Researcher: The target is a DUF4625 domain-containing protein from Bizionia, possibly just one domain of it, and the binder is a nanobody.

Target sequence: MKKLIICLFAILTVSCSLSDDTETTYIELLPIESATVPEEFVRGETYDILVRFKIPTECHAYKDIYMQTEIGSVMIAIMSTVYSGDFDCPIINTDNTVEKSFTFKPLNQDLYVLKFWLGLNADGEDDYLIFEVPVVD

Starting nanobody, numbered sequentially along the chain: QVQLQESGGGLVQPGGSLRLSCAASGSISSFYQVGWYRQPPGKQREWVATILSTGMNFYADSVKGRFAISRDNAKNTVYLQMNDLKPEDTAVYYCNAAEGGDPSWGQGTQVTVSS

This is the structural model for those sequences.
Amino acid sequence: MKKLIICLFAILTVSCSLSDDTETTYIELLPIESATVPEEFVRGETYDILVRFKIPTECHAYKDIYMQTEIGSVMIAIMSTVYSGDFDCPIINTDNTVEKSFTFKPLNQDLYVLKFWLGLNADGEDDYLIFEVPVVD
Amino acid sequence: QVQLQESGGGLVQPGGSLRLSCAASGSISSFYQVGWYRQPPGKQREWVATILSTGMNFYADSVKGRFAISRDNAKNTVYLQMNDLKPEDTAVYYCNAAEGGDPSWGQGTQVTVSS
């Protein structure tokens, strides 16, 4: 029995020894669910801005908070790494809200418009949760 | 599944430019995200840039300001304009379209930046 198991493992390892890495990764943006942003900034103070989002499947992993400076605003989105291959990616049905933060230091503007990406709306357009945060001195 | 074919790679000197194309067999506009990835010699494949169906785009820090991703829906093609190329940009470049956890990859195009 033990020798037969060793032979079966040898057969399986030969099949798996093709050096075939069927796992690949790619980047997927995840919609933000909510954010905690102060009602105002004090100029030059550093703030931790909180973002909450869900991980949709067991094959998604949080990667980073992506920030992009735009004319008159800052866009924020969640980057995830998605693992793909010959395996199942179960949907996560439990409460799996994840909270992350980024630091923000208001300097040169009197108003910051923070746009948190919510994904696409029904019309296929980007949707945003928008905070207009005045800077006080 | 959509089939993707990369082209436009080649040998270029440091500081030079190349434009990569990713031609799709189906409508590229129906994909939520289309991206460029690269695999440098002896390294794992790494993300370079992504363009959304809305035209919004994102870049890895190492290429920000030098590379530009764009799309032409009439030609079913996504582009990567690479400027100010450096030896560390040497890699096989792949395009990727992913929808619902079922990604499509091209076969890759070689970019070599060497003096």

Where is the site?

Modeller: On the target's strands, around Thr24 to Leu29, Tyr66 to Gln68, Met75, Met79, Ser84, Trp117, Leu120 and Gly124 to Tyr128. The nanobody meets it with its CDR loops and framework. Nothing here is measured: the structures are computed, and every effect on binding is a prediction model's judgement of the interface.

Researcher: The first round pairs Leu52Ile in CDR2 with Ala98Pro in CDR3. What happens?

Modeller: Predicted affinity is essentially unchanged, so the starting design remains the incumbent. Leu52 rests against the target's Trp117, which Ile52 only grazes. Pro98 keeps alanine's contact with target Tyr26. The binder's Gln33 also leaves target Glu28, without apparent cost.

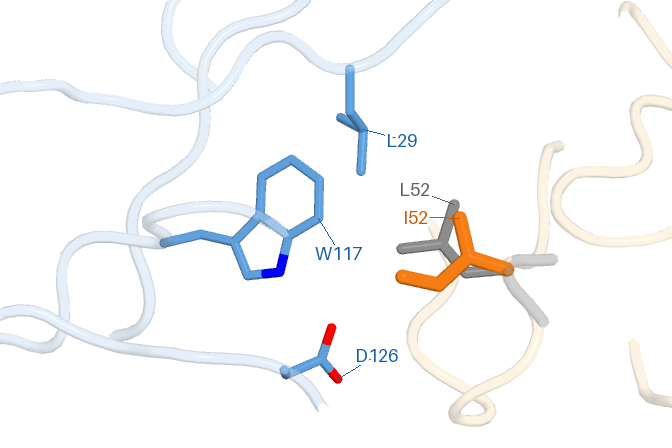
Leu52Ile near Leu29, Trp117 and Asp126, with the old side chain gray, the new one orange and target residues blue. Only one of the repeated predictions is pictured each time, with dashes for its possible hydrogen bonds; the description keeps to bonds found in a majority of the models.

Researcher: And Thr54Ala with Phe58Thr, both in CDR2?

Modeller: Predicted affinity decreases. Thr54 lies against the target's Glu125 and Asp126 and hydrogen-bonds to Asp126, a bond alanine's methyl cannot make. Phe58 covers target Leu29 and Tyr66, while the smaller threonine reaches only Tyr66. The binder's Asn57 and Tyr59 also lose their backbone hydrogen bonds to target Gln68 and Tyr66. Either substitution could be responsible.

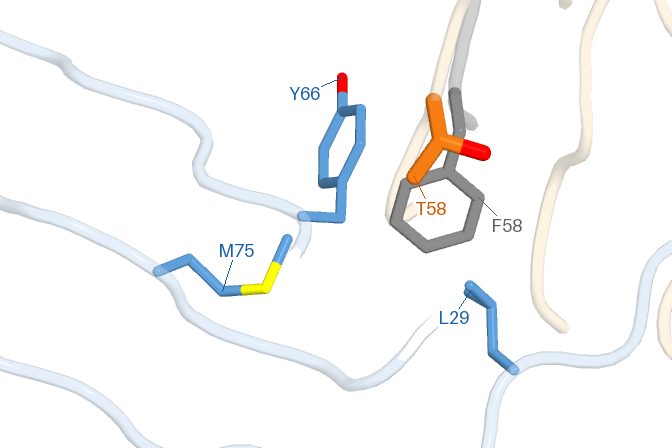
Phe58Thr beside target Leu29, Tyr66 and Met75.

Researcher: What about Phe58Tyr with Gly101Ala in CDR3?

Modeller: There is a large decrease in predicted affinity. Tyr58 keeps phenylalanine's partners and adds the target's Met75, and Ala101 meets target Cys89. The binder's Gly100 gains a backbone hydrogen bond to target Tyr26, while Asn57 loses its own to target Gln68. Those contacts don't explain so steep a fall.

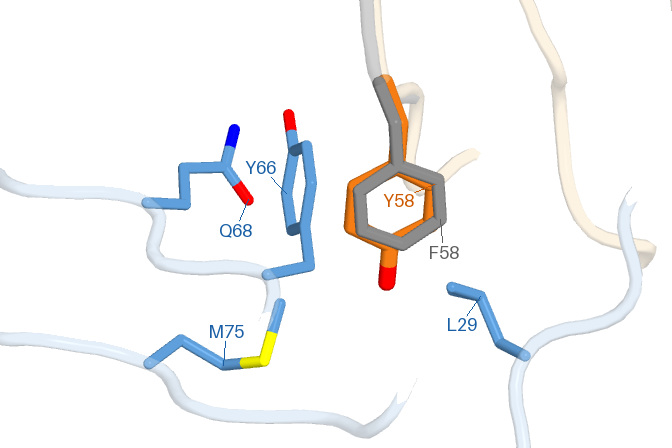
Phe58Tyr among target Leu29, Tyr66, Gln68 and Met75.

Researcher: Next comes Met56Val in CDR2, with Asn96Trp in CDR3.

Modeller: Predicted affinity decreases sharply, and the nanobody can't be placed reliably. In the incumbent, Met56 lies across the target's Met75 and Trp117, and Asn96 just brushes target Tyr26. Valine may be too short, or tryptophan too bulky, but there are no dependable new contacts to check.

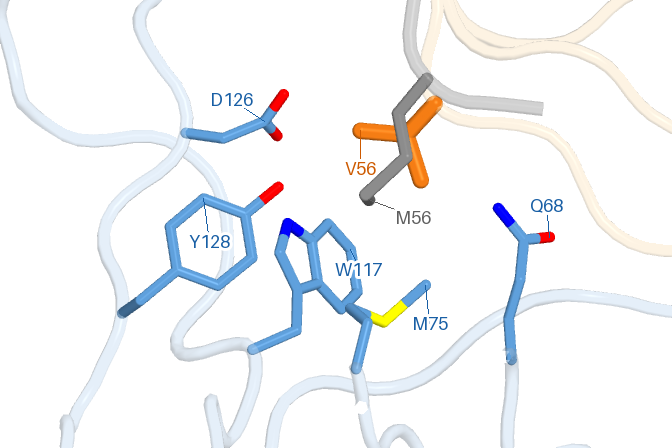
Met56Val with target Met75, Trp117 and Asp126.

Researcher: How about Met56Asn with Pro103Tyr in CDR3?

Modeller: This pair greatly decreases predicted affinity. Asn56 trades methionine's nonpolar contacts for a hydrogen bond to the target's Tyr128. Tyr103 keeps proline's partners, target Tyr26 and Ser84, and bonds to the backbone of target Gly85. CDR1 contacts shift too, with Tyr32 leaving target Trp117 and Leu120. The new polar bonds may not make up for the lost hydrophobic cover.

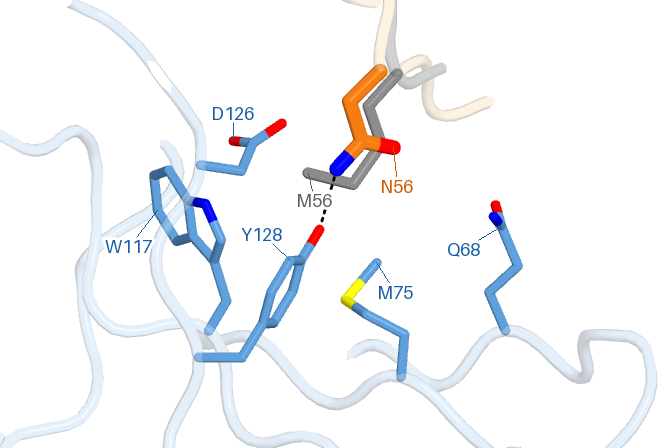
Met56Asn near target Met75, Trp117 and Tyr128.

Researcher: What does Leu52Ile do alongside Phe58Asn?

Modeller: Predicted affinity decreases steeply, with no trustworthy binding arrangement. Leu52Ile was tolerated in the first round, so suspicion falls on Asn58. A small polar amide seems a poor replacement for a ring that covers the target's Leu29 and Tyr66.

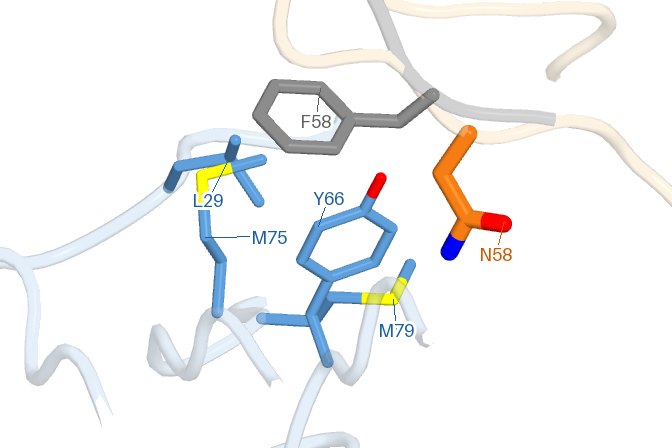
Phe58Asn with target Leu29, Tyr66, Met75 and Met79.

Researcher: And Leu52Phe with Phe58Glu?

Modeller: The decrease in predicted affinity is again large, and the placement again uncertain. Glutamate would bring a charge to the target's Leu29 and Tyr66, where burying it should be costly. The larger Phe52 might also crowd target Trp117, so the blame can't be assigned.

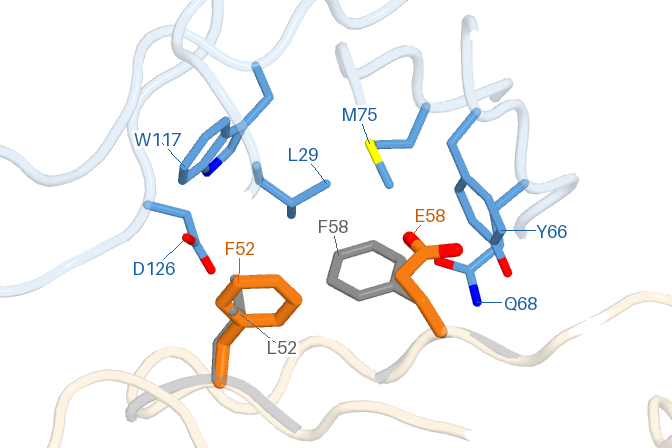
Phe58Glu and Leu52Phe laid onto the earlier design's pose, near target Leu29, Tyr66 and Trp117.

Researcher: What comes of Tyr32Arg in CDR1 with Phe58Met?

Modeller: Predicted affinity increases, and this becomes the incumbent. Met58 keeps the contacts with target Leu29 and Tyr66, so they don't require a ring. Tyr32 lay against target Trp117 and Leu120, whereas Arg32 only skims Leu120, and the binder's Gln33 loses its contact with target Glu28. Methionine's flexibility may help the fit, but the contacts don't account for the gain.

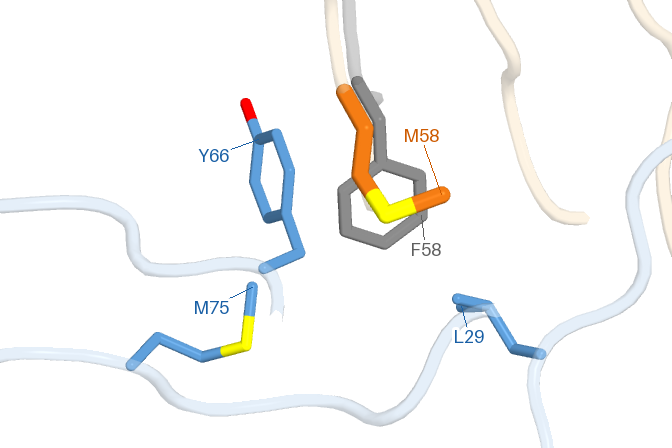
Phe58Met beside target Leu29, Tyr66 and Met75.

Researcher: Then Ser53Arg in CDR2, with Ala98Val?

Modeller: The pair increases predicted affinity and is carried forward. Ser53 had no steady partner, and Arg53 only brushes the target's Leu120. Val98 sits against target Tyr26 as alanine did, perhaps covering more of the ring. The binder's Leu52 slips off target Trp117. In this new incumbent, Arg32 also forms a salt bridge with target Glu28. Neither substitution can be credited alone.

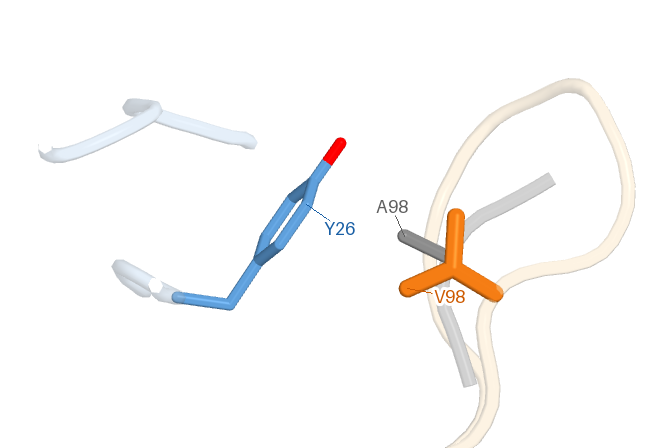
Ala98Val next to target Tyr26.

Researcher: What about Asp102Gly and Pro103Arg, neighbours in CDR3?

Modeller: Here predicted affinity decreases. Asp102 hydrogen-bonds to the target's Ser84, and glycine makes no steady contact. Arg103 keeps proline's contact with target Tyr26 but not with Ser84, while Thr54 leaves target Glu125. Releasing Ser84 may be the cost, or the loop may be floppier with glycine added and proline gone.

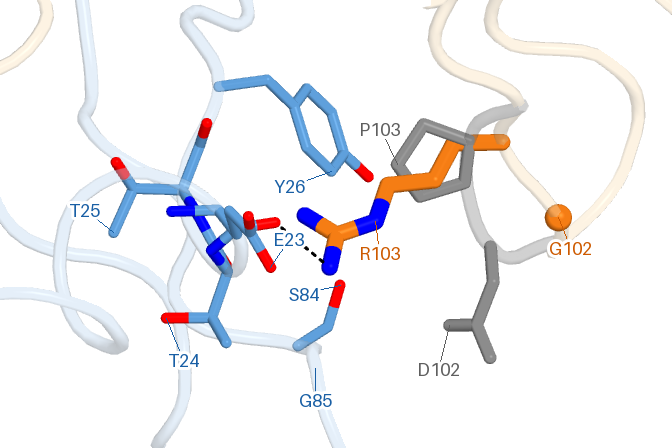
Pro103Arg and Asp102Gly near target Tyr26, Ser84 and Gly85.

Researcher: How do Arg32Asn and Thr54Leu fare?

Modeller: They bring a large decrease in predicted affinity. Neutral, shorter Asn32 loses the salt bridge to the target's Glu28. Leu54 lies against target Gly124 and Glu125, with no hydroxyl to offer Asp126. Leu52 regains target Trp117, but that apparently can't offset giving up polar partners for these acidic residues.

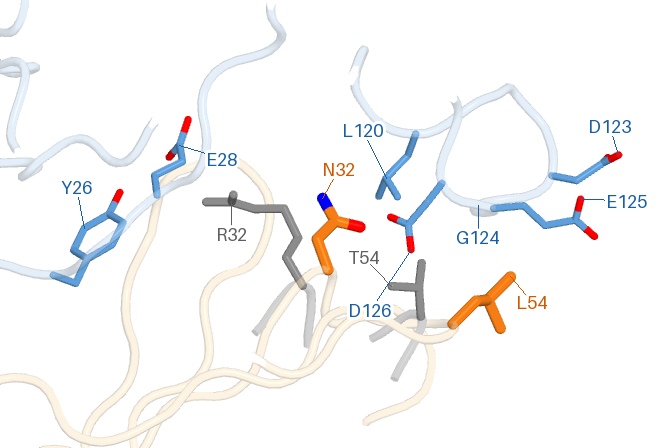
Thr54Leu and Arg32Asn with target Glu28, Gly124, Glu125 and Asp126.

Researcher: And Thr54Ile with Asp102Gly?

Modeller: Predicted affinity decreases markedly. Isoleucine is branched like threonine and still touches the target's Glu125 and Asp126, but the hydrogen bond is gone. Gly102 again lets go of target Ser84. Leu52 picks up target Leu29, yet Met56 leaves target Trp117, and the binder's Tyr59 and Lys64 lose their hold on target Tyr66. Shape alone seems insufficient at 54, though the glycine may contribute.

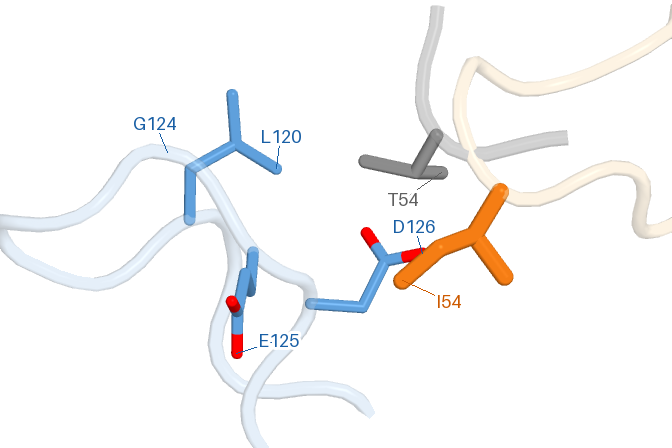
Thr54Ile near target Gly124, Glu125 and Asp126.

Researcher: What happens with Asn57Gln and Met58Leu in CDR2?

Modeller: An increase in predicted affinity makes this the new incumbent. Gln57, like asparagine, only lightly touches the target's Tyr66 and Gln68. Leu58 meets target Leu29 and Tyr66, as methionine did. Leucine may fit that surface more snugly with less flexibility to lose, but the unchanged contacts don't reveal the cause.

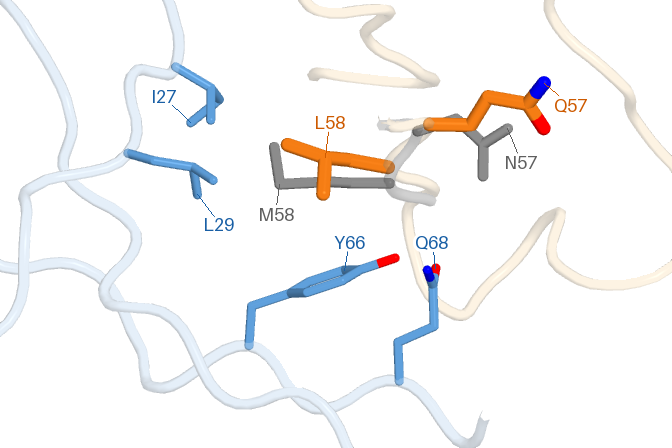
Met58Leu and Asn57Gln with target Ile27, Leu29, Tyr66 and Gln68.

Researcher: Now Thr54Tyr with Leu58Phe?

Modeller: Predicted affinity decreases by a wide margin. Tyr54 reaches past the target's Asp126, lying against Gly124 and Glu125 and hydrogen-bonding to the target backbone at Asp123 and Gly124. Phe58 keeps leucine's partners. Leu52 regains target Trp117, while the framework's Trp105 leaves target Thr24. The position of the hydroxyl at 54 may matter, although restoring phenylalanine could also cost something.

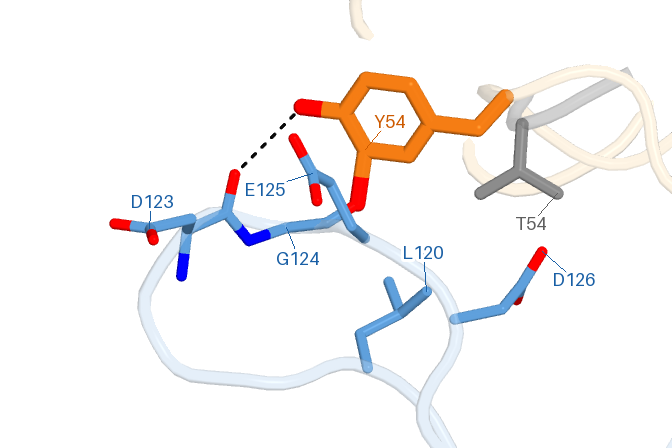
Thr54Tyr near target Asp123, Gly124, Glu125 and Asp126.

Researcher: What of Met56Leu with Pro103Lys?

Modeller: Predicted affinity holds about level, so the incumbent stays. Met56 touches the target's Met75, Trp117 and Asp126, and leucine keeps all but Trp117. Lys103 retains target Ser84 but not Tyr26, and Gln57 gains a backbone hydrogen bond to target Gln68. Leucine may preserve enough nonpolar reach at 56, unlike valine or asparagine.

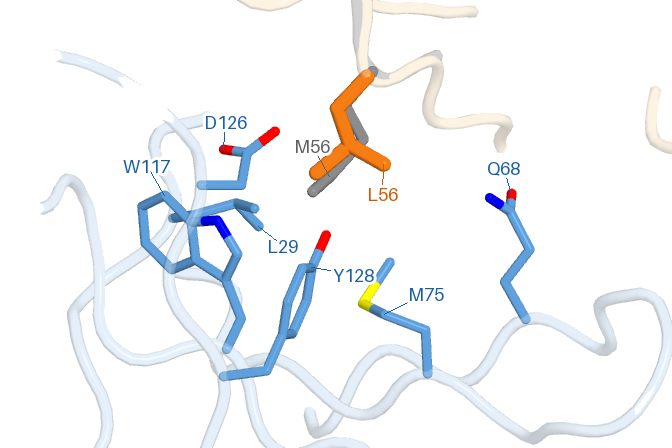
Met56Leu among target Met75, Trp117 and Asp126.

Researcher: And Leu58Ile with Gly101Leu?

Modeller: There is no real change in predicted affinity, and neither is kept. Ile58 still meets the target's Leu29 and Tyr66. Gly101 only grazed target Tyr26, whereas Leu101 makes a backbone hydrogen bond to it and touches target Cys89. Gln57 gains its backbone bond to target Gln68, and Thr54 leaves target Glu125. Added contacts need not mean a net gain.

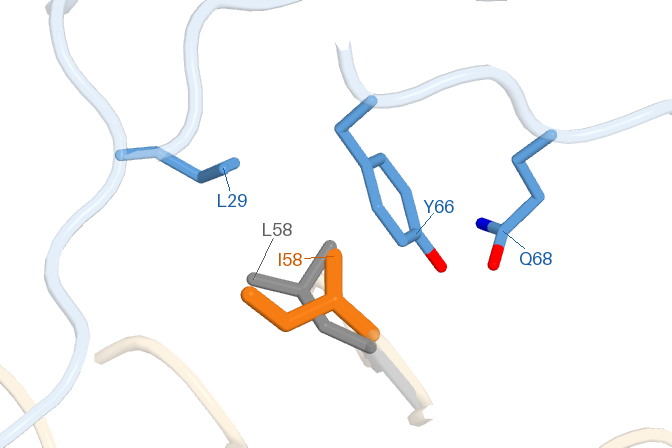
Leu58Ile beside target Leu29, Tyr66 and Gln68.

Researcher: How about Leu58Ile with Tyr59Met in CDR2?

Modeller: Predicted affinity is much the same, and the incumbent stands. Ile58 again keeps leucine's contacts, and Gln57 again bonds to target Gln68. Met59 retains the hydrogen bond to target Tyr66. That bond uses the binder's backbone, which probably explains why the side chain can change.

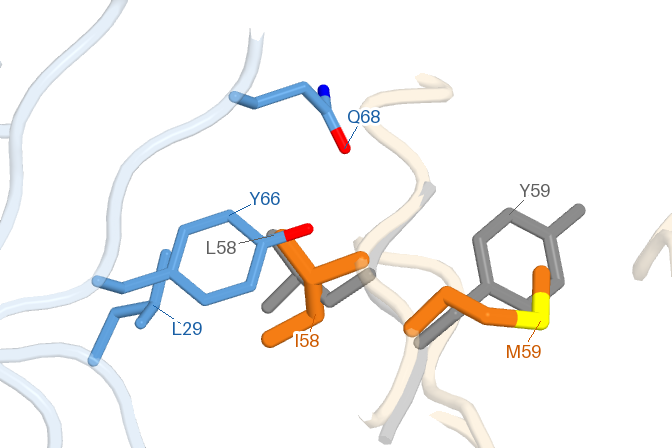
Leu58Ile and Tyr59Met with target Leu29, Tyr66 and Gln68.

Researcher: Which design is best overall?

Modeller: The one carrying Tyr32Arg, Ser53Arg, Asn57Gln, Phe58Leu and Ala98Val. Its predicted affinity is far above the starting design's, and its interface is modelled with confidence.

Final nanobody: QVQLQESGGGLVQPGGSLRLSCAASGSISSFRQVGWYRQPPGKQREWVATILRTGMQLYADSVKGRFAISRDNAKNTVYLQMNDLKPEDTAVYYCNAVEGGDPSWGQGTQVTVSS

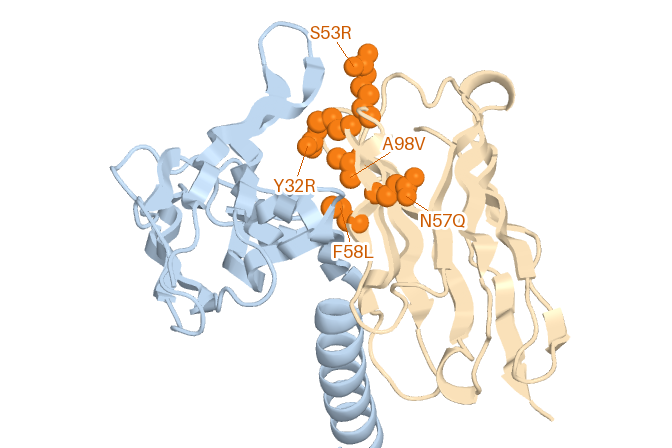
The whole final complex, with the target pale blue, the binder pale orange and side chains that differ from the start as orange spheres.

Researcher: So what does this target want from a binder?

Modeller: Substitutions came in pairs, so preferences at single positions are inferences. The predictions favor a nonpolar, nonaromatic residue at binder position 58, such as leucine or isoleucine, against target Leu29 and Tyr66. They favor methionine or leucine at 56, against target Met75, and threonine at 54, bonded to target Asp126. Every variant that replaced that threonine lost the bond and lost predicted affinity.

The best design also pairs Arg32 with target Glu28, sets Val98 and Pro103 against target Tyr26, and keeps Asp102, which can bond to target Ser84. Its framework contacts were never directly varied: Tyr37 and Trp47 cover target Tyr26, Ile27 and Met79, Lys64 holds target Tyr66 and Met67, and Trp105 meets target Thr24.

The predictions disfavor polar or charged residues at 58, short ones at 56, and glycine at 102. They also warn against trading an existing nonpolar contact or well-placed hydrogen bond for new contacts elsewhere.